Mutations in a minibinder against a PTS dihydroxyacetone transporter

The target, a PTS dihydroxyacetone transporter from Bacillales, or possibly one domain of it: MESMELASFQIISTVGGARSKITEALQCARQRNFTEAYQKIDEANEFLKEGHKNHVDLIQKEADGQEIPFSMLFMHAEDQFMSVYLLRDIAYEMIAMWKEIK

The starting binder, 63 residues long: SRITRETALAIFAELFPNPELQERYAEKFGEIFDEVLAESEGMTNSDILLEAFKRMRRFVANN

Computed backbone of the complex, before any changes:
């Protein structure tokens, strides 16, 4: 119970770090600083690696039949995690698109 | 609930807030989104949105 909530907070925190770096990357791309933009995405990927590991660990505990009380925080963490993966993937497309715009 | 054109355009506007870029590209993005949505059997909302951005990137690269 407490470990599920702690893991969910850790996922939300790492997702927040990743989102912040992706936002910075898009700002860099708008200014045509593409090398820095991709470096910011690399930093976001490091945050996402940690969040992904924590997410997989929680899924394994659920599959092993451990009690899953009050999953609202976990559902929020999962929603945030999926939205940042999507944002990262869209950011790659947008950085590429800014490179094409003159 | 399936992602709407209005939601997709709002996301595009957040990511491309510049009025000139909105004037140049927003209508085309909406058209691309509608095409992807029409072909969206088996796709999640995330899949749909990402595919629309991939096609938009290719459109910009070619035009």
């Amino acid at each position: 119970m407490e470990s599920m909530e702690l893991a969910s907070f850790q996922i939300i925190s790492t997702v927040g770090g990743a989102r912040s770096k992706i936002t910075e990357a898009l700002q860099c791309a708008r200014q045509r600083n593409f090398t820095e933009a991709y470096q910011k995405i690399d930093e976001a990927n490091e945050f996402l690696k940690e969040g992904h590991k924590n997410h997989v660990d929680l899924i394994q505990k659920e599959a092993d039949g451990q009690e899953i009380p009050f999953s609202m925080l976990f559902m929020h963490a999962e929603d945030q995690f999926m939205s940042v993966y999507l944002l990262r993937d869209i950011a790659y497309e947008m950085i590429a698109m800014w490179k094409e715009i003159k | 609930s399936r992602i709407t054109r209005e939601t997709a355009l709002a996301i595009f506007a957040e990511l491309f807030p510049n009025p000139e870029l909105q004037e140049r590209y927003a209508e085309k993005f909406g058209e691309i989104f509608d095409e992807v949505l029409a072909e969206s059997e088996g796709m999640t909302n995330s899949d749909i949105l990402l595919e629309a951005f991939k096609r938009m990137r290719r459109f910009v690269a070619n035009n």

The site is largely helical, with the target's hydrophobic Leu86, Ile90, Met94, Met97, Trp98 and Ile101 lying beside its acidic Asp89, Glu93 and Glu100. The binder lays helix 3 along this surface, with further contacts from helices 1 and 2. All structures and binding outcomes here are computed rather than measured. Each variant is made from the running best and compared with it.

1. Lysine 54 to arginine and alanine 61 to arginine come together in helix 3, where Lys54 lies against the target's Glu93 and Ala61 against its Glu100. The pair weakens predicted affinity and is dropped. Both contacts persist and Arg54 adds a salt bridge to Glu93, so the contacts do not explain the loss, and this variant cannot assign it to either mutation.

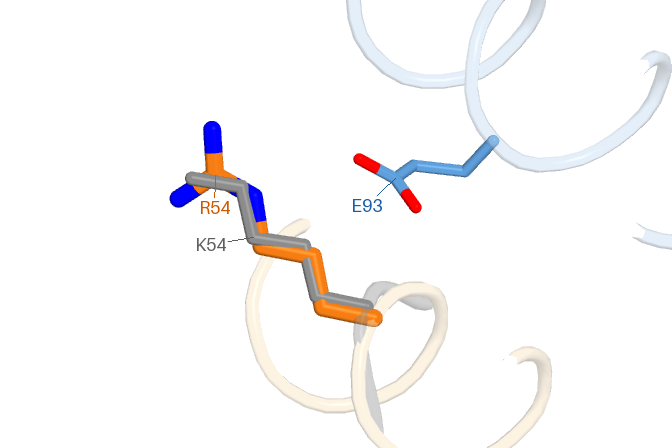
Lysine 54 to arginine beside Glu93, with the old side chain gray, the new one orange and target residues blue. Throughout, dashed lines are the polar contacts of just the one model drawn; only those that persist from model to model count as bonds in the text.

2. Tyrosine 25 to arginine replaces a helix 2 ring that rests on the target's Ile101. The computed verdict is sharply reduced binding, and Tyr25 stays. The variant cannot be placed reliably on the target. A flexible, charged side chain is probably a poor substitute for an aromatic surface next to isoleucine.

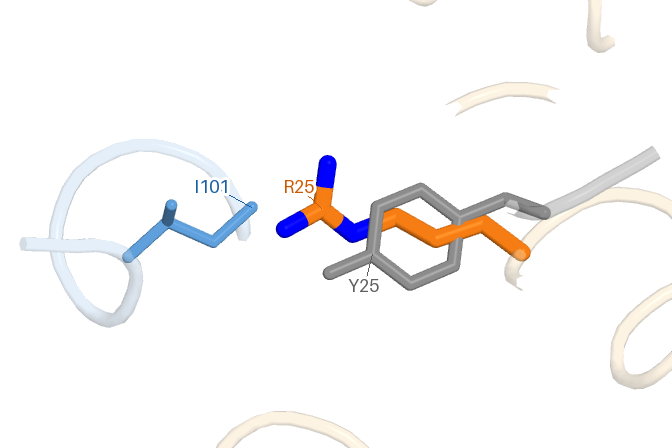
Tyrosine 25 to arginine, with the target's Ile101.

3. Phenylalanine 53 to isoleucine alters the middle of helix 3, where the ring spans the target's Ile90 and Met94. Swap it in and the binder is predicted to end up weaker, so Phe53 stays. Ile53 touches only Ile90, and the binder's Phe16 loses the target's Trp98. The smaller, branched side chain seems unable to fill the ring's space.

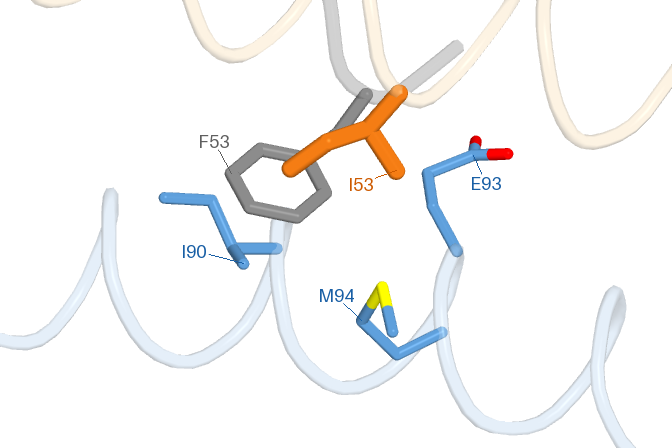
Phenylalanine 53 to isoleucine, with the target's Ile90, Glu93 and Met94.

4. Phenylalanine 16 to leucine changes a helix 1 residue that contacts the target's Met94, Met97 and Trp98. In the prediction this appears to boost binding, and Leu16 enters the running best. It keeps only Met94, but the binder's Pro17 now meets the target's Trp98, and Phe53 reaches the target's Glu93. Less bulk here may let neighbouring residues settle closer.

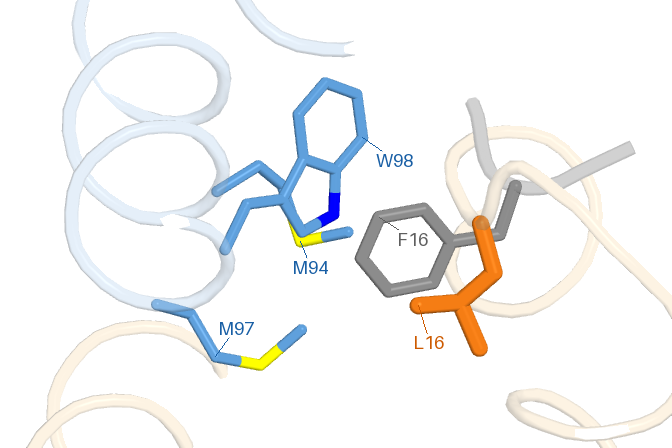
Phenylalanine 16 to leucine, with the target's Met94, Met97 and Trp98.

5. Isoleucine 11 to arginine in helix 1 is paired with phenylalanine 59 to tryptophan in helix 3; neither original residue touches the target consistently. Together they give an improved computed affinity, and both are carried forward. The new side chains also lack steady contacts, while the target's Trp98 exchanges the binder's Pro17 for Leu21. The effect may be indirect, and neither mutation can take the credit alone.

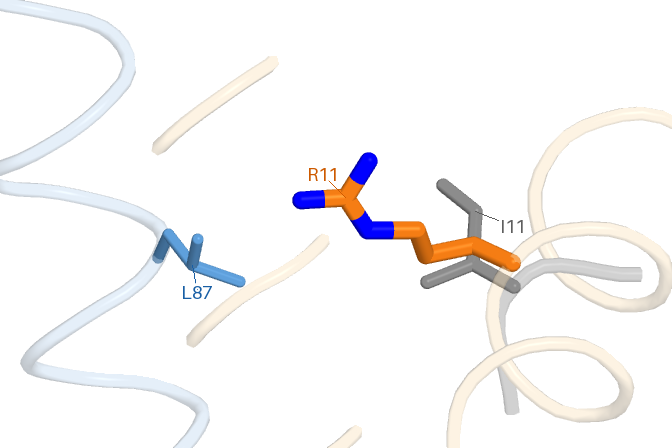
Isoleucine 11 to arginine, with the target's Leu87.

6. Methionine 56 to glutamate affects a helix 3 residue that only grazes the target's Met97. It greatly weakens predicted affinity and is discarded. No dependable binding pose emerges. So faint a contact hardly explains the loss; more likely, the carboxylate is costly in hydrophobic surroundings and disturbs the binder's own packing.

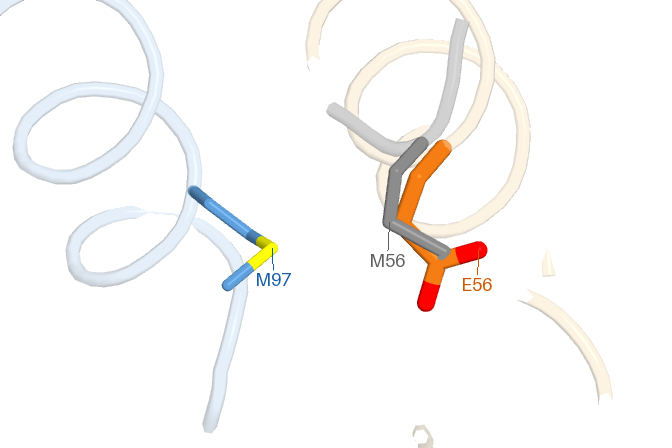
Methionine 56 to glutamate, overlaid on the earlier design's pose near the target's Met97.

7. Leucine 21 to tyrosine enlarges a helix 2 side chain lying against the target's Trp98 and Ile101. The modelled verdict is reduced binding, so Leu21 remains. Tyr21 holds Ile101 but loses Trp98, suggesting that the longer, rigid ring fits this corner less well.

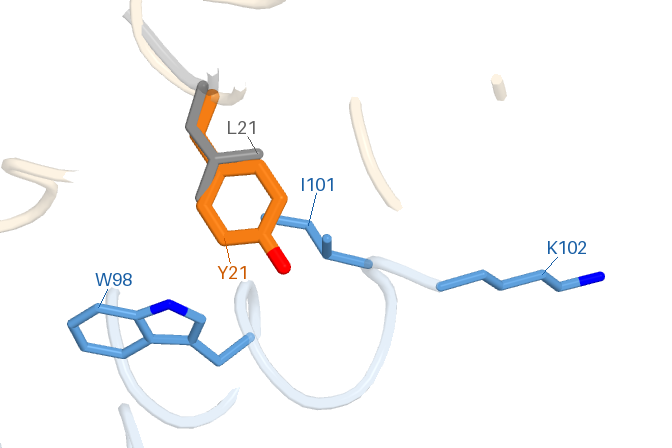
Leucine 21 to tyrosine, with the target's Trp98, Ile101 and Lys102.

8. Leucine 50 to methionine changes the helix 3 contact with the target's Asp89 and Ile90. With this swap the binder is expected to end up much weaker, and Leu50 is retained. The complex is too uncertain for new contacts to be read. Both residues are hydrophobic and similar in size, so leucine's branched shape may be what matters.

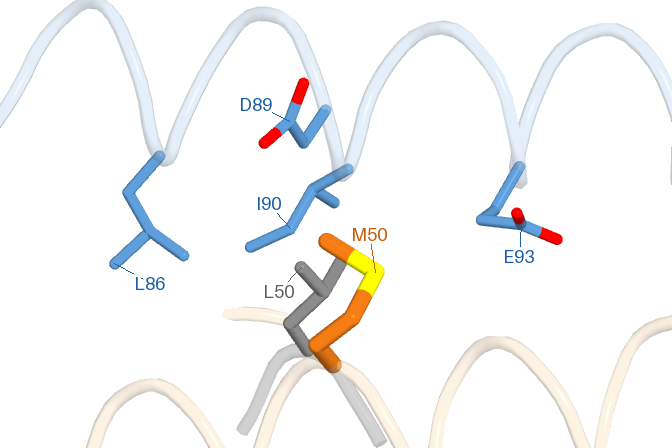
Leucine 50 to methionine, with the target's Leu86, Asp89, Ile90 and Glu93.

9. Phenylalanine 53 to arginine replaces the ring over the target's Ile90 and Met94. In the calculation it appears to compromise binding severely, and it is not kept. No convincing pose is found. Although the target's Glu93 is nearby, arginine presumably loses the ring's packing and forces a charge against nonpolar side chains.

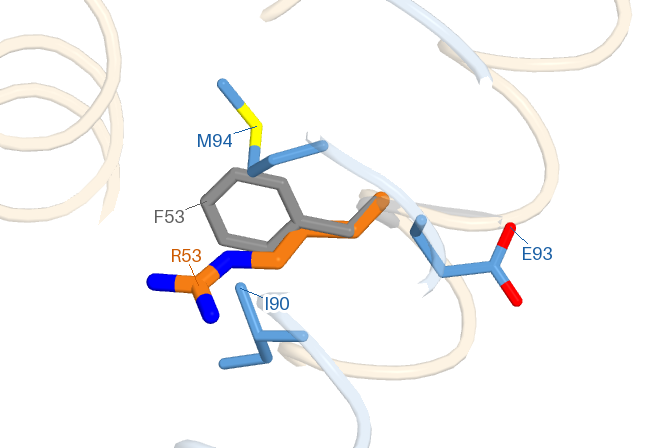
Phenylalanine 53 to arginine, overlaid on the earlier design's pose with the target's Ile90, Glu93 and Met94.

10. Proline 17 to aspartate falls in the loop after helix 1, where proline touches the target's Arg30. The mutation gives an improved predicted affinity and joins the running best. Asp17 still lies against Arg30, while the binder's Leu21 loses the target's Trp98. Complementary charge or a freer backbone could account for the gain, though no salt bridge is seen.

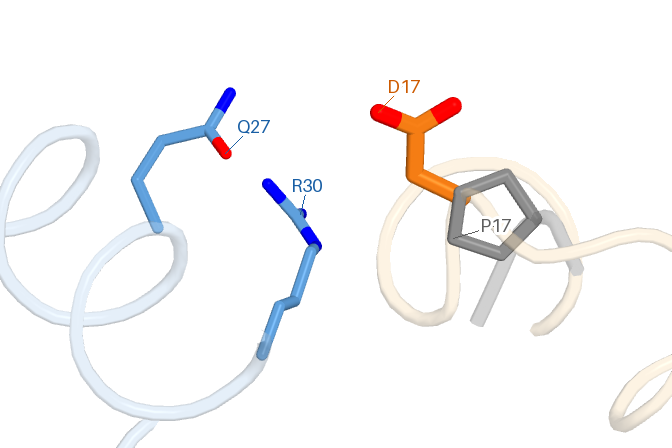
Proline 17 to aspartate, with the target's Gln27 and Arg30.

11. Alanine 61 to leucine adds bulk near the end of helix 3, against the target's Glu100. It leaves predicted affinity about where it is, so Ala61 stays. Leu61 finds no additional partner, and an acidic neighbour probably offers little to a larger hydrophobic group.

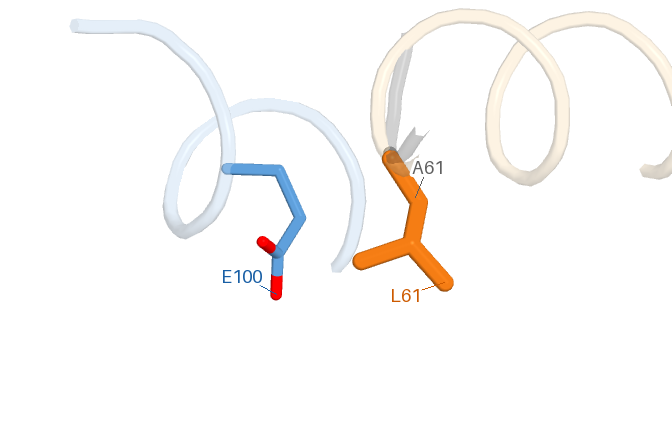
Alanine 61 to leucine, with the target's Glu100.

12. Serine 46 to tyrosine comes early in helix 3, where serine meets the target's Leu86. The computed verdict is essentially unchanged binding, and Ser46 is kept. Tyr46 retains Leu86, reaches the target's Tyr85 and hydrogen bonds to its Asp89. The cost of ordering and desolvating the larger side chain may cancel these additions.

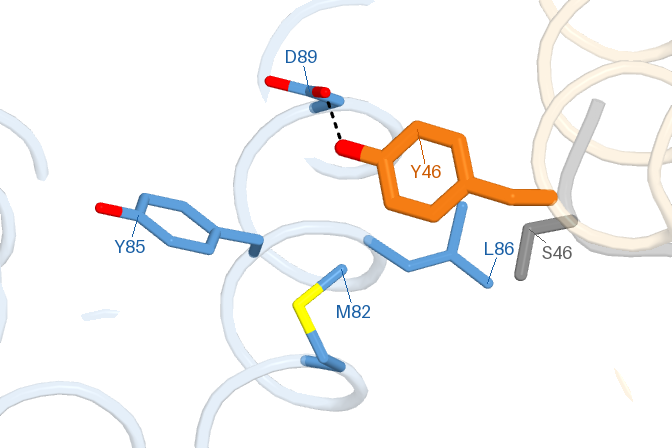
Serine 46 to tyrosine, with the target's Met82, Tyr85, Leu86 and Asp89.

13. Lysine 28 to proline changes a helix 2 position with no lasting target contact. Swap it in and the variant is predicted to bind much like the running best, which stands. Pro28 also stays off the target, although the binder's Phe12 picks up the target's Met94. Proline often strains a helix, so this tolerance should not be read as evidence of a stable fold.

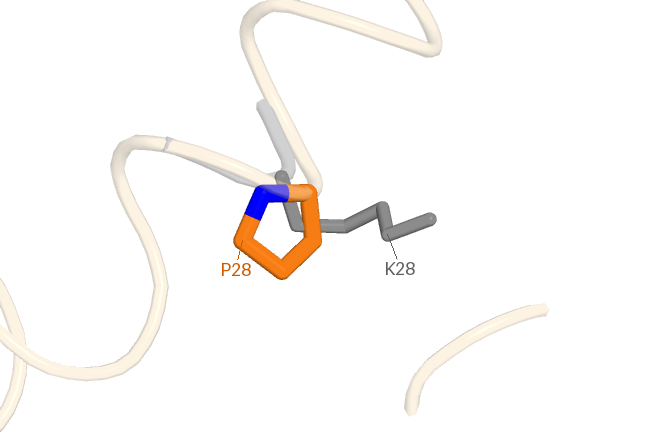
Lysine 28 to proline, with no target residue close enough to draw.

14. Phenylalanine 53 to valine accompanies lysine 54 to phenylalanine. Phe53 covers the target's Ile90, Glu93 and Met94, and Lys54 also touches Glu93. As modelled, the pair appears to compromise binding and is dropped. Val53 reaches only Met94, while Phe54 stays on Glu93. In helix 1, Phe12 gains the target's Met94 and Leu15 its Ile90, but Leu16 loses its Trp98. Lost bulk at position 53 would agree with the isoleucine result, though Phe54 may contribute.

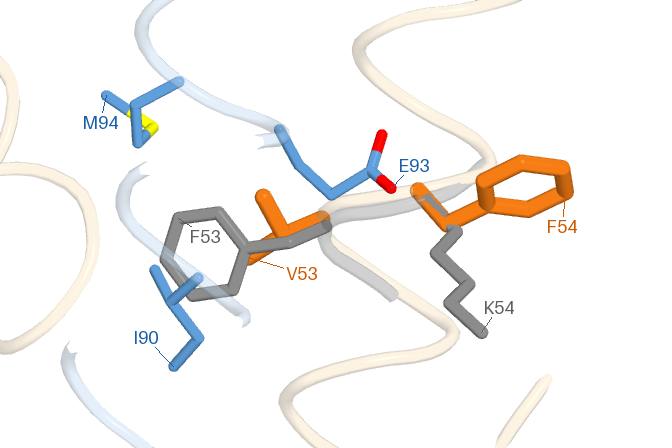
Phenylalanine 53 to valine and lysine 54 to phenylalanine, with the target's Ile90, Glu93 and Met94.

15. Arginine 58 to glutamate reverses a helix 3 charge that has no regular partner on the target. Computed affinity is roughly conserved, and Arg58 stays. Glu58 has no such partner either, which probably explains why its charge matters so little.

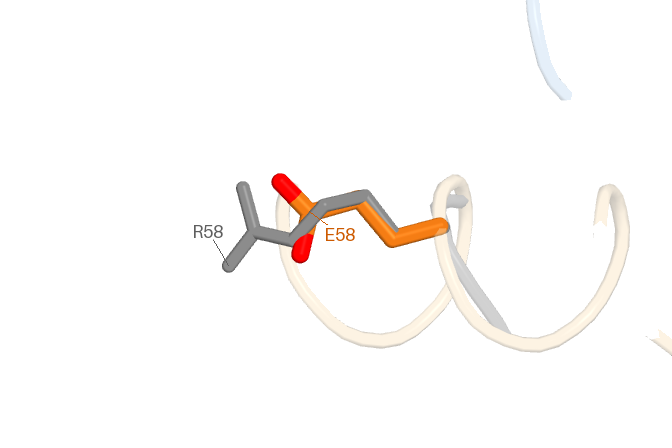
Arginine 58 to glutamate, with no target residue near enough to show.

16. Leucine 49 to valine shortens a helix 3 side chain resting on the target's Ile90. It leaves predicted affinity much as it is and is not carried forward. Val49 only brushes Ile90, suggesting that this contact is secondary to those from the binder's Leu50 and Phe53.

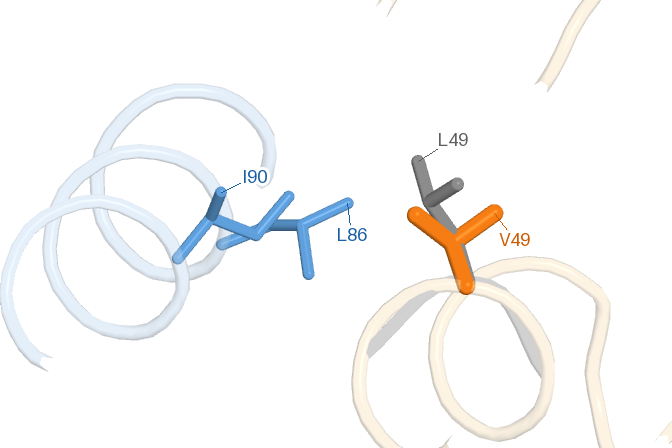
Leucine 49 to valine, with the target's Leu86 and Ile90.

17. Alanine 61 to arginine now comes alone, at the contact with the target's Glu100. The predicted verdict is about unchanged binding, so Ala61 remains. Arg61 touches Glu100 without forming a salt bridge. This points toward Arg54 as the liability in the first variant, although the rest of the binder has since changed.

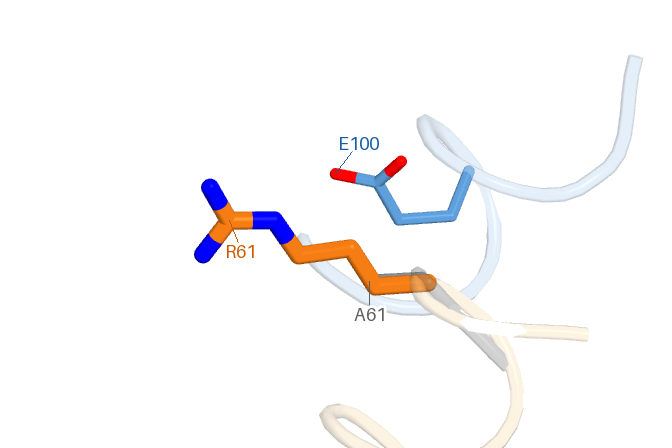
Alanine 61 to arginine, with the target's Glu100.

The best design overall is variant 10: SRITRETALARFAELLDNPELQERYAEKFGEIFDEVLAESEGMTNSDILLEAFKRMRRWVANN

It carries isoleucine 11 to arginine, phenylalanine 16 to leucine, proline 17 to aspartate and phenylalanine 59 to tryptophan. Its interface is modelled with confidence, and its predicted binding is far better than that of the starting binder.

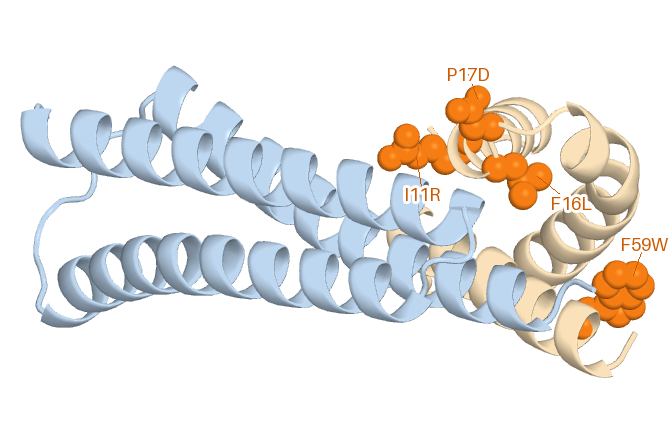
The final complex, with the target pale blue, the binder pale orange and side chains that differ from the start as orange spheres.

Against this target, the predictions favor closely fitted hydrophobic side chains along helix 3: a branched leucine at 50 against the target's Ile90, and phenylalanine at 53 across its Ile90 and Met94. Methionine is preferred to glutamate at 56. The binder's Arg57 forms a salt bridge with the target's Glu93, and Val60 covers the target's Met97, though neither position is varied. On helix 2, Leu21 and the aromatic Tyr25 are the favored partners for the target's Ile101.

Around the end of helix 1, the predictions favor leucine over phenylalanine at 16 and aspartate over proline at 17, beside the target's Arg30, which hydrogen bonds to the backbone of the binder's Leu15 and Leu16. Arg11 and Trp59 are supported only as a pair. Binder positions 28, 46, 49, 58 and 61 tolerate the single mutations tried without predicted gain. The changes to avoid are arginine at 25 or 53, glutamate at 56, smaller side chains at 53, methionine at 50, tyrosine at 21 and, less certainly, replacement of Lys54.